Side-chain swaps in a nanobody designed against a TonB C-terminal domain-containing protein

The target is a TonB C-terminal domain-containing protein from Acetobacteraceae.

Target sequence: MPGGARAPGGATGWLTHLGGATPGQGWGRAFQSWVRNRAFFPPQAAMAGEDGTTVVDMEIARDGRILSARISSRSGSRWLDAASISLFRDQVGPAFTWDMPGETTTMRFTLHYHLITR

Starting nanobody binder, numbered sequentially along its chain: EVQLQESGGGLVQAGGSLRLSCAASGRISSTYAMGWFRQAPGKEREFVAEIFLIDDSTYYADSVKGRFTISRDNAKNTVYLQMNSLKPEDTAVYYCAAFNLRTLTYDYWGQGTQVTVSS

Predicted complex (target, then binder):
């Protein structure tokens, strides 16, 4: 076999509003940054040659507490799905900004994990 | 400290069914997944199936998809592996394991139960 080794390329992601308080631009950027600073490609998935996309739906309180998180679309990798849910479950993210009336928002975060061939 | 105890193994003819159980001696947090591995003589331990306790997401090795089903009973602190359409290749010691979703490590393992599938 010609020999490109598979290596972790990274994880990228984006936020989608599903319901509840409409996200403000500042809050959306803060949430995206908060995830980016904590996301990682699990070594176990890279060693198994696994990549894919995990989608997590969550309910978020005004003070930033993530009230619930569940996988709404699985990547096919238990490592990637575990890493994705661990970013959100029992975590506290950015509190709502002043322009977000309401007590909760329901958001979707899509995490795309990619391998690179070297 | 949590202890895991497998049961339900035995001898079965090819095409038959068995249900394995894994009982936990203490409460296991929803921050865990519970799963099954197997090891045949002379081979490395391999992943079979896993269920996340947070949302019941399930995962299966390709070799068992469509034949094996993992499930759980929260009231009994027990996880099950229903094994249908068994093949001689499924012969192995089956181990229950608890996977910590926060640390991505397997923290607890059972002692194993033998499954033997005769042709």
């Amino acid at each position: 076999m010609p020999g490109g080794a598979r290596a972790p390329g990274g994880a990228t992601g984006w936020l989608t509003h599903l319901g509840g308080a409409t996200p403000g631009q500042g809050w959306g950027r803060a949430f995206q940054s908060w995830v980016r600073n904590r996301a990682f490609f699990p070594p176990q998935a890279a060693m198994a040659g696994e990549d894919g996309t995990t989608v997590v739906d969550m309910e978020i309180a005004r003070d930033g507490r993530i009230l619930s998180a569940r996988i709404s679309s699985r990547s096919g990798s238990r490592w990637l799905d575990a890493a994705s849910i661990s970013l959100f479950r029992d975590q506290v993210g950015p509190a709502f900004t002043w322009d977000m009336p309401g007590e909760t928002t329901t958001m979707r975060f899509t995490l795309h994990y990619h391998l690179i061939t070297r | 400290e949590v202890q895991l105890q497998e049961s339900g193994g035995g001898l079965v003819q090819a095409g038959g069914s068995l249900r394995l159980s894994c009982a936990a001696s203490g409460r296991i947090s929803s921050t865990y997944a519970m799963g099954w591995f197997r090891q045949a003589p002379g081979k490395e331990r391999e992943f079979v199936a896993e269920i996340f306790l947070i949302d019941d997401s399930t995962y299966y090795a390709d070799s068992v998809k469509g034949r094996f089903t993992i499930s759980r009973d929260n009231a009994k602190n027990t996880v099950y592996l229903q094994m249908n359409s068994l093949k001689p290749e499924d012969t192995a010691v089956y181990y229950c394991a608890a996977f910590n979703l926060r640390t991505l490590t397997y923290d607890y393992w059972g002692q194993g139960t033998q499954v033997t599938v005769s042709s």

All structures and effects on binding described here are computed, and none has been checked by experiment.

Round 1. The binder's CDR2 receives the swap Tyr59 to Trp. The tyrosine lies against target Arg74, Arg78 and Asp81 and hydrogen-bonds to Asp81. Relative to the starting design, the swap is predicted to be strongly damaging and is dropped. The variant cannot be placed reliably on the target, perhaps because the bulkier indole lacks the hydroxyl that reaches Asp81.

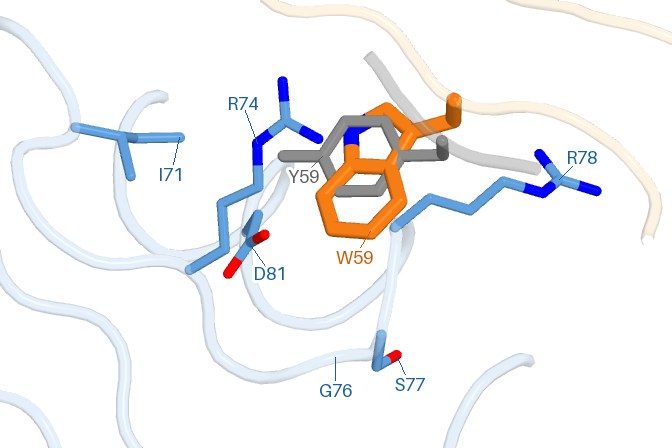
Tyr59 to Trp, with the old side chain in gray, the new one in orange, and target residues including Arg74, Arg78 and Asp81 in blue. Each close-up shows one of several predicted models, with close polar atoms joined by dashes; the text goes by what most predictions agree on, which may be fewer bonds.

Round 2. Tyr59 to Glu puts an acidic side chain in place of the same binder ring, beside target Arg74, Arg78 and Asp81. The predicted effect is strongly damaging, and tyrosine stays. No dependable binding geometry emerges. Although the arginines offer opposite charge, glutamate gives up the ring's packing and may repel Asp81.

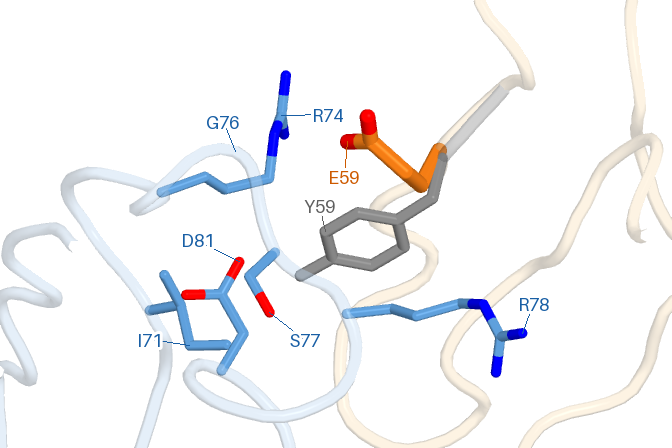
Tyr59 to Glu, overlaid on the earlier design's pose, with target Arg74, Arg78 and Asp81.

Round 3. Thr103 to Ser removes a methyl group from a binder CDR3 residue that has no consistent target contact. The swap is predicted to be tolerated, without clear gain, and is not kept. Serine makes no lasting contact either, suggesting that the methyl matters little.

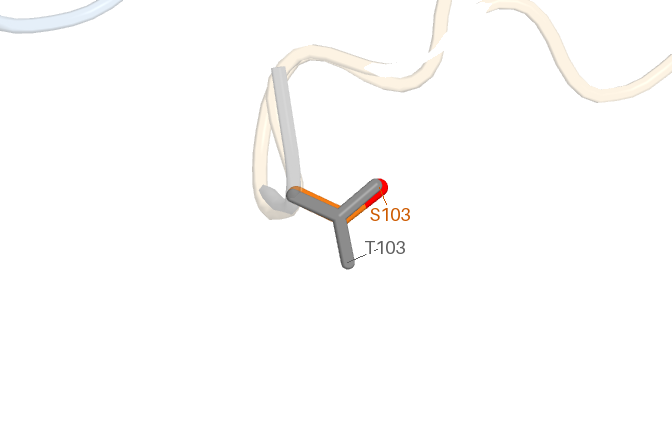
Thr103 to Ser, with no target residue near enough to show.

Round 4. Leu104 to Tyr alters a binder CDR3 residue that touches target Phe40 and Ala82 and hydrogen-bonds through its backbone to Gln44. This is predicted to be damaging, so leucine remains. Tyrosine rests against target Gln44, Trp79, Ala82 and Ala83 and hydrogen-bonds to the Trp79 backbone. These gains apparently fail to repay the loss of the Phe40 contact and the Gln44 hydrogen bond.

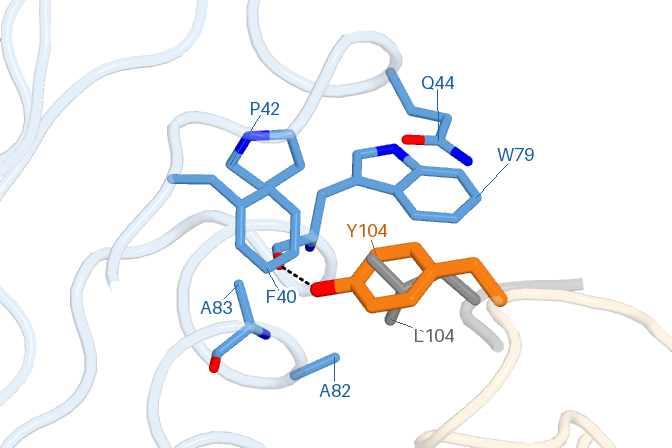
Leu104 to Tyr among target Phe40, Gln44, Trp79, Ala82 and Ala83.

Round 5. Ile28 to Leu changes a binder CDR1 residue with no persistent target contact. The swap is predicted to be advantageous, and the variant becomes the running best. Leucine also stays off the target, but binder Phe52 gains contact with target Arg78. The benefit may be indirect, through the way CDR1 settles.

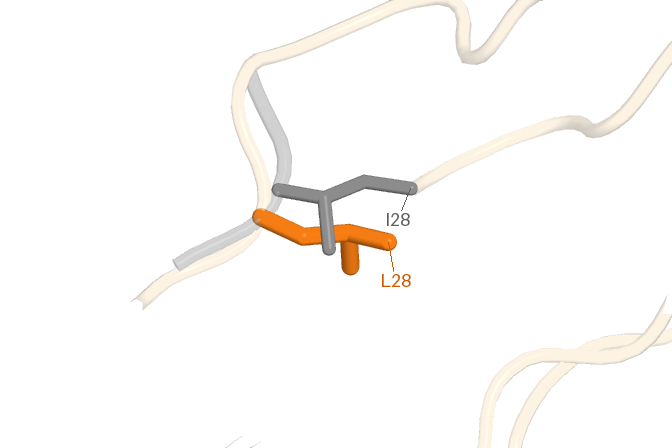
Ile28 to Leu, with no target residue within drawing range.

Round 6. Thr58 to Gly removes a side chain from the binder's CDR2, at a position that grazes target Arg74. Predicted to be damaging, the swap is set aside. Glycine keeps the same marginal contact, so the contacts do not explain the loss. Added flexibility next to binder Tyr59 is one possibility.

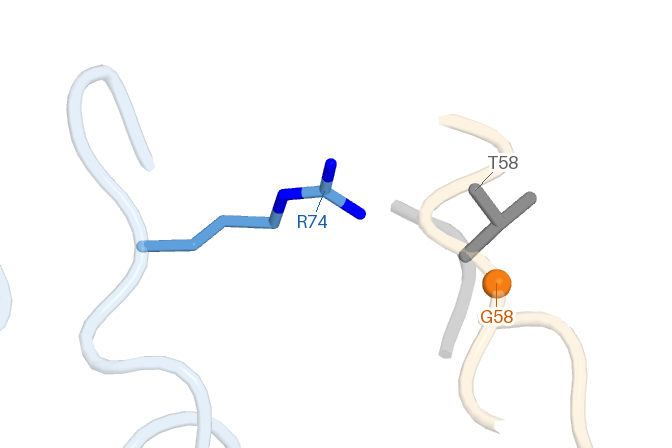
Thr58 to Gly beside target Arg74.

Round 7. Leu101 to Ser replaces a binder CDR3 side chain that rests on target Ala82. The change is predicted to be strongly damaging and is discarded. The modelled complex becomes uncertain, plausibly because a small polar group cannot cover this nonpolar patch of helix.

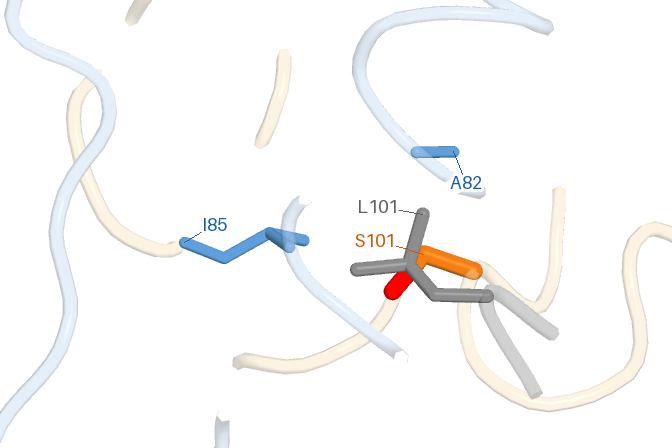
Leu101 to Ser near target Ala82 and Ile85.

Round 8. Tyr59 to Leu replaces the binder ring that, in the running best, touches target Arg74, Ser77, Arg78 and Asp81 and hydrogen-bonds to Asp81. A strongly damaging effect is predicted, and tyrosine is retained. The variant has no reliable placement. With the tryptophan and glutamate results, this suggests that the site needs ring and hydroxyl together.

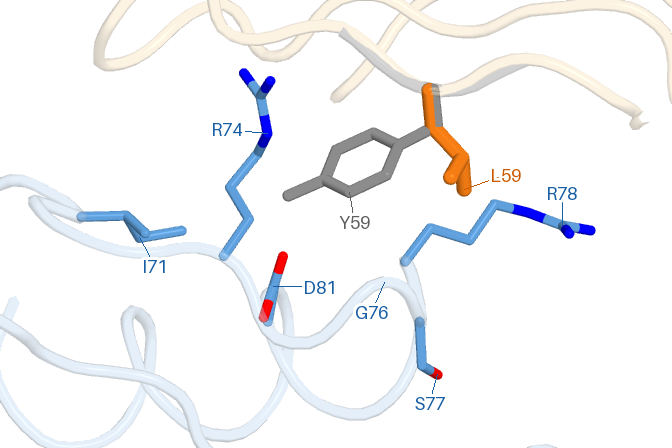
Tyr59 to Leu, overlaid on the earlier design's pose, with target Arg74, Ser77, Arg78 and Asp81.

Round 9. Phe52 to Val shrinks a binder CDR2 residue that contacts target Ile71, Arg78, Asp81 and Ala82. The swap is predicted to be strongly damaging and is rejected. No clear binding mode results, and valine is probably too short to span the target's strand and helix as the ring does.

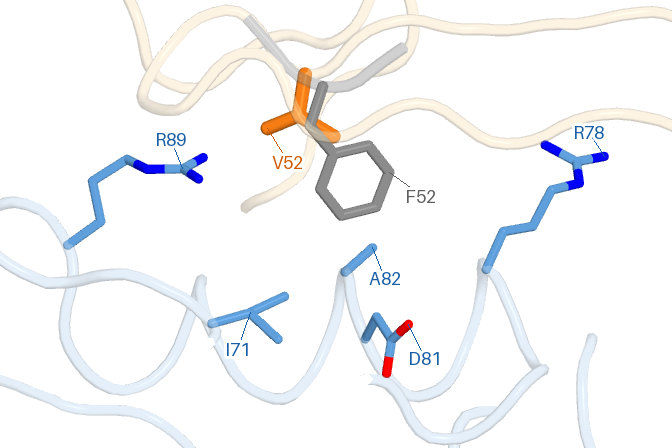
Phe52 to Val with target Ile71, Arg78, Asp81 and Ala82.

Round 10. Glu50 to Asp shortens the binder CDR2 side chain that forms a salt bridge with target Arg78. The prediction is a strongly damaging change, so glutamate stays. The variant's position on the target is unresolved. Since the charge is conserved, the likely problem is reach.

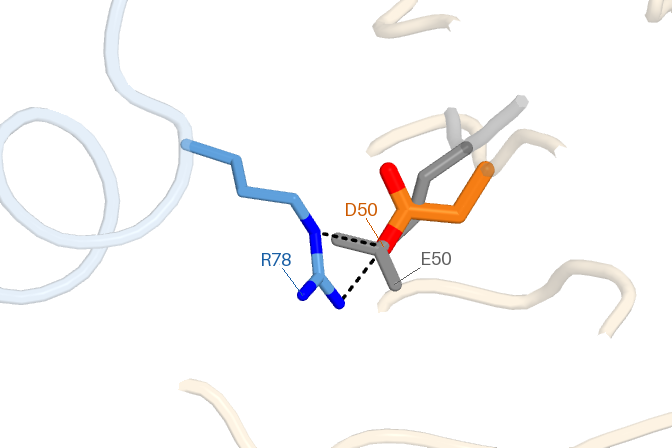
Glu50 to Asp beside target Arg78.

Round 11. Phe99 to Tyr adds a hydroxyl to a binder CDR3 ring lying against target Trp79 and Ala82. This is predicted to be strongly damaging and is not carried forward. No trustworthy arrangement is found, possibly because the hydroxyl crowds a snug nonpolar site or is buried without a partner.

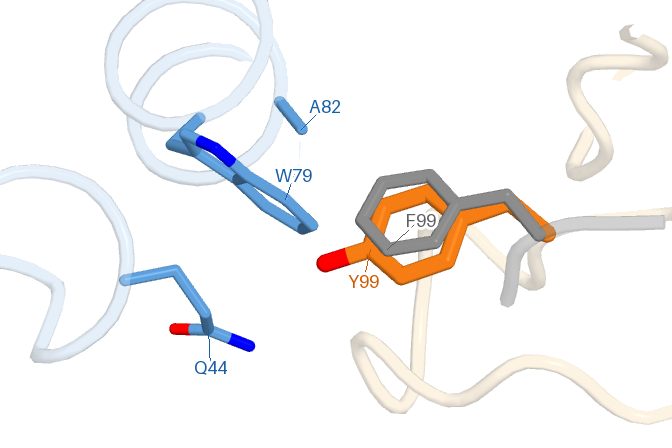
Phe99 to Tyr with target Gln44, Trp79 and Ala82.

Round 12. Ile54 to Thr places a smaller, polar residue where the binder's CDR2 meets target Ile85 and Arg89. The swap is predicted to be tolerated, leaving the running best unchanged. Threonine keeps the Arg89 contact but loses Ile85. Elsewhere, binder Asp55 gains target Arg70, and binder Phe52 loses target Arg78. These shifts may roughly cancel.

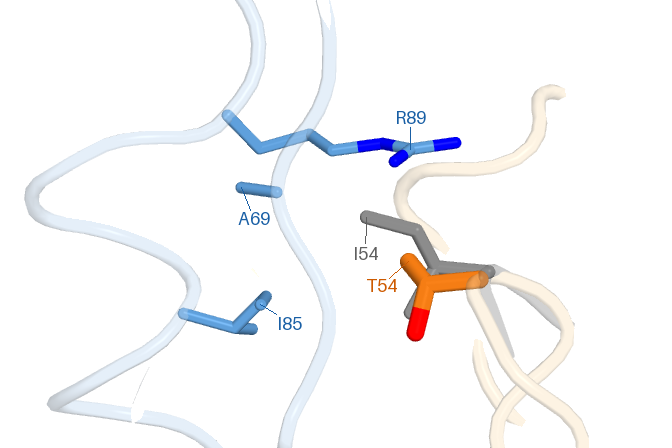
Ile54 to Thr near target Ala69, Ile85 and Arg89.

Round 13. Asp55 to Gly removes a binder CDR2 side chain that hydrogen-bonds to the backbone of target Ile71. The change is predicted to be advantageous and joins Leu28 in the running best. Glycine makes no lasting target contact, and binder Phe52 loses contact with target Arg78, so the contacts do not account for the gain. Glycine may ease the loop's turn or avoid partly burying a charge.

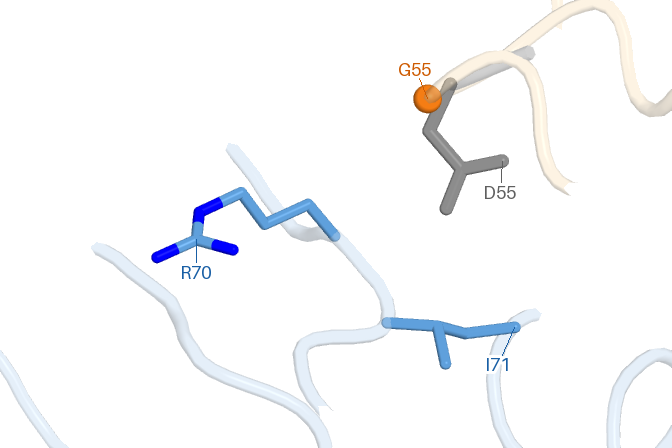
Asp55 to Gly near target Arg70 and Ile71.

Round 14. Leu101 to Phe enlarges the binder side chain that sits on target Ala82. A damaging effect is predicted, and leucine is kept. Phenylalanine touches both Ala82 and Ile85 of the target. Taken with the larger loss for serine, this suggests a site that favors nonpolar character but fits leucine's shape better.

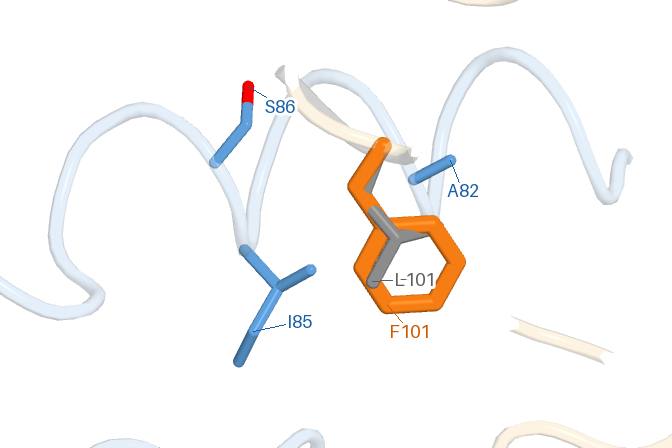
Leu101 to Phe with target Ala82, Ile85 and Ser86.

Round 15. Ser57 to Arg introduces a long, positive side chain where the binder's CDR2 only brushes target Ile71 and Arg74. The swap is predicted to be strongly damaging and is dropped. The complex is no longer well defined, with crowding and repulsion from Arg74 both plausible causes.

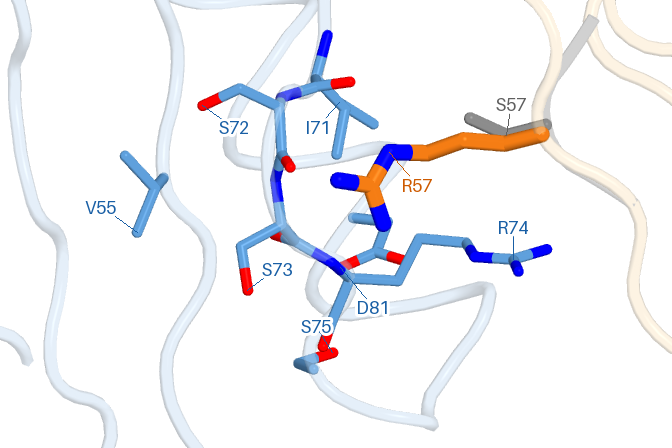
Ser57 to Arg, overlaid on the earlier design's pose, with target Ile71, Ser73, Arg74 and Asp81.

Round 16. Ala33 to Gly removes a methyl group from a binder CDR1 residue with no consistent target contact. The swap is predicted to be strongly advantageous and enters the running best. Glycine itself stays off the target. However, binder Phe52 regains target Arg78, binder Leu104 reaches target Trp79, and the backbone of binder Leu101 hydrogen-bonds to target Ser86. Extra room or flexibility may let the neighboring loops seat more closely.

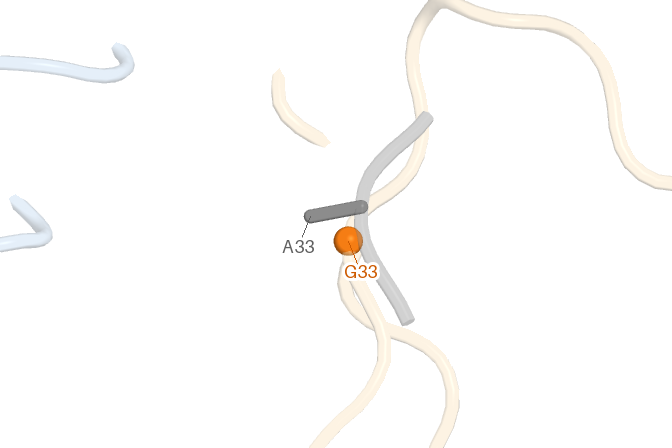
Ala33 to Gly, with no target residue close enough to appear.

Round 17. Ser57 to Ala removes the hydroxyl from the binder residue that skims target Ile71 and Arg74. Predicted to be tolerated, the swap brings no clear gain and is not adopted. Alanine lies against Arg74. Given the arginine result, small size seems to matter more here than the hydroxyl.

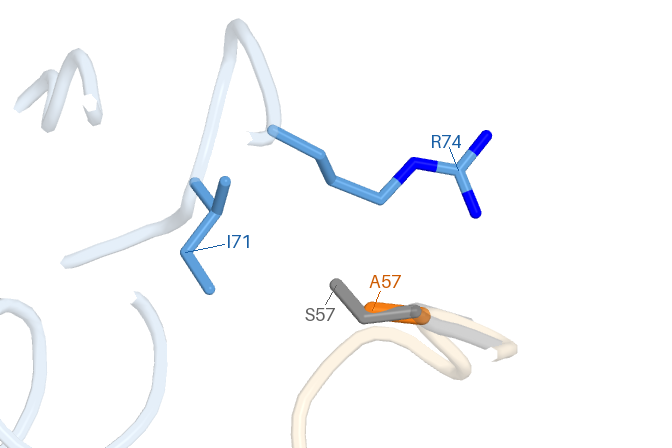
Ser57 to Ala beside target Ile71 and Arg74.

The best design overall carries Ile28 to Leu, Ala33 to Gly and Asp55 to Gly. Together these swaps are predicted to be strongly advantageous over the start, and the interface is modelled with confidence.

Final binder sequence: EVQLQESGGGLVQAGGSLRLSCAASGRLSSTYGMGWFRQAPGKEREFVAEIFLIGDSTYYADSVKGRFTISRDNAKNTVYLQMNSLKPEDTAVYYCAAFNLRTLTYDYWGQGTQVTVSS

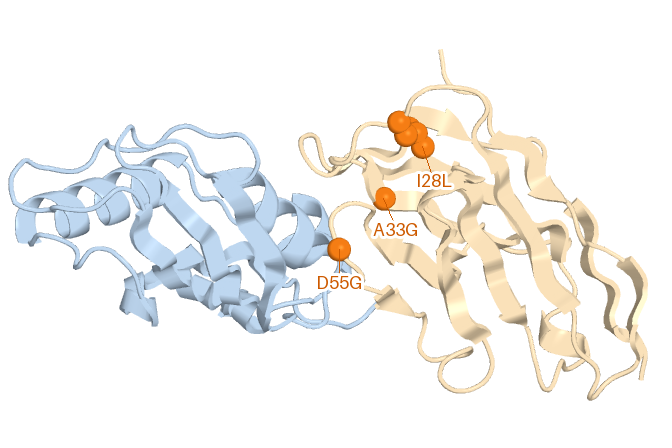
The final complex, with the target in pale blue, the binder in pale orange and the side chains that differ from the start as orange spheres.

The predictions favor a binder that fits closely around the target helix running from Arg78 to Ser86. In the binder's CDR2, they favor Glu50 for its reach to target Arg78, the Phe52 ring between target Ile71 and the helix, and Tyr59 for its packing and its hydrogen bond to target Asp81. In CDR3, they favor nonpolar Phe99, Leu101 and Leu104 around target Ala82, with Phe99 and Leu104 also covering target Trp79. Binder Phe47 and Tyr106 flank target Arg78, and binder Arg102 forms a salt bridge with target Asp90, though no swap tests these residues.

Around this core, the predictions favor leucine at binder position 28, glycine at 33 and 55, and a small residue at 57. They also favor keeping binder Thr58, which hydrogen-bonds to target Arg74 in the final model, while binder positions 54 and 103 accept the smaller residues tried. They disfavor shortening the core side chains, placing a bulky positive residue beside target Arg74, adding a hydroxyl to binder Phe99, or putting larger aromatics at binder positions 59, 101 and 104, even where these touch more of the target.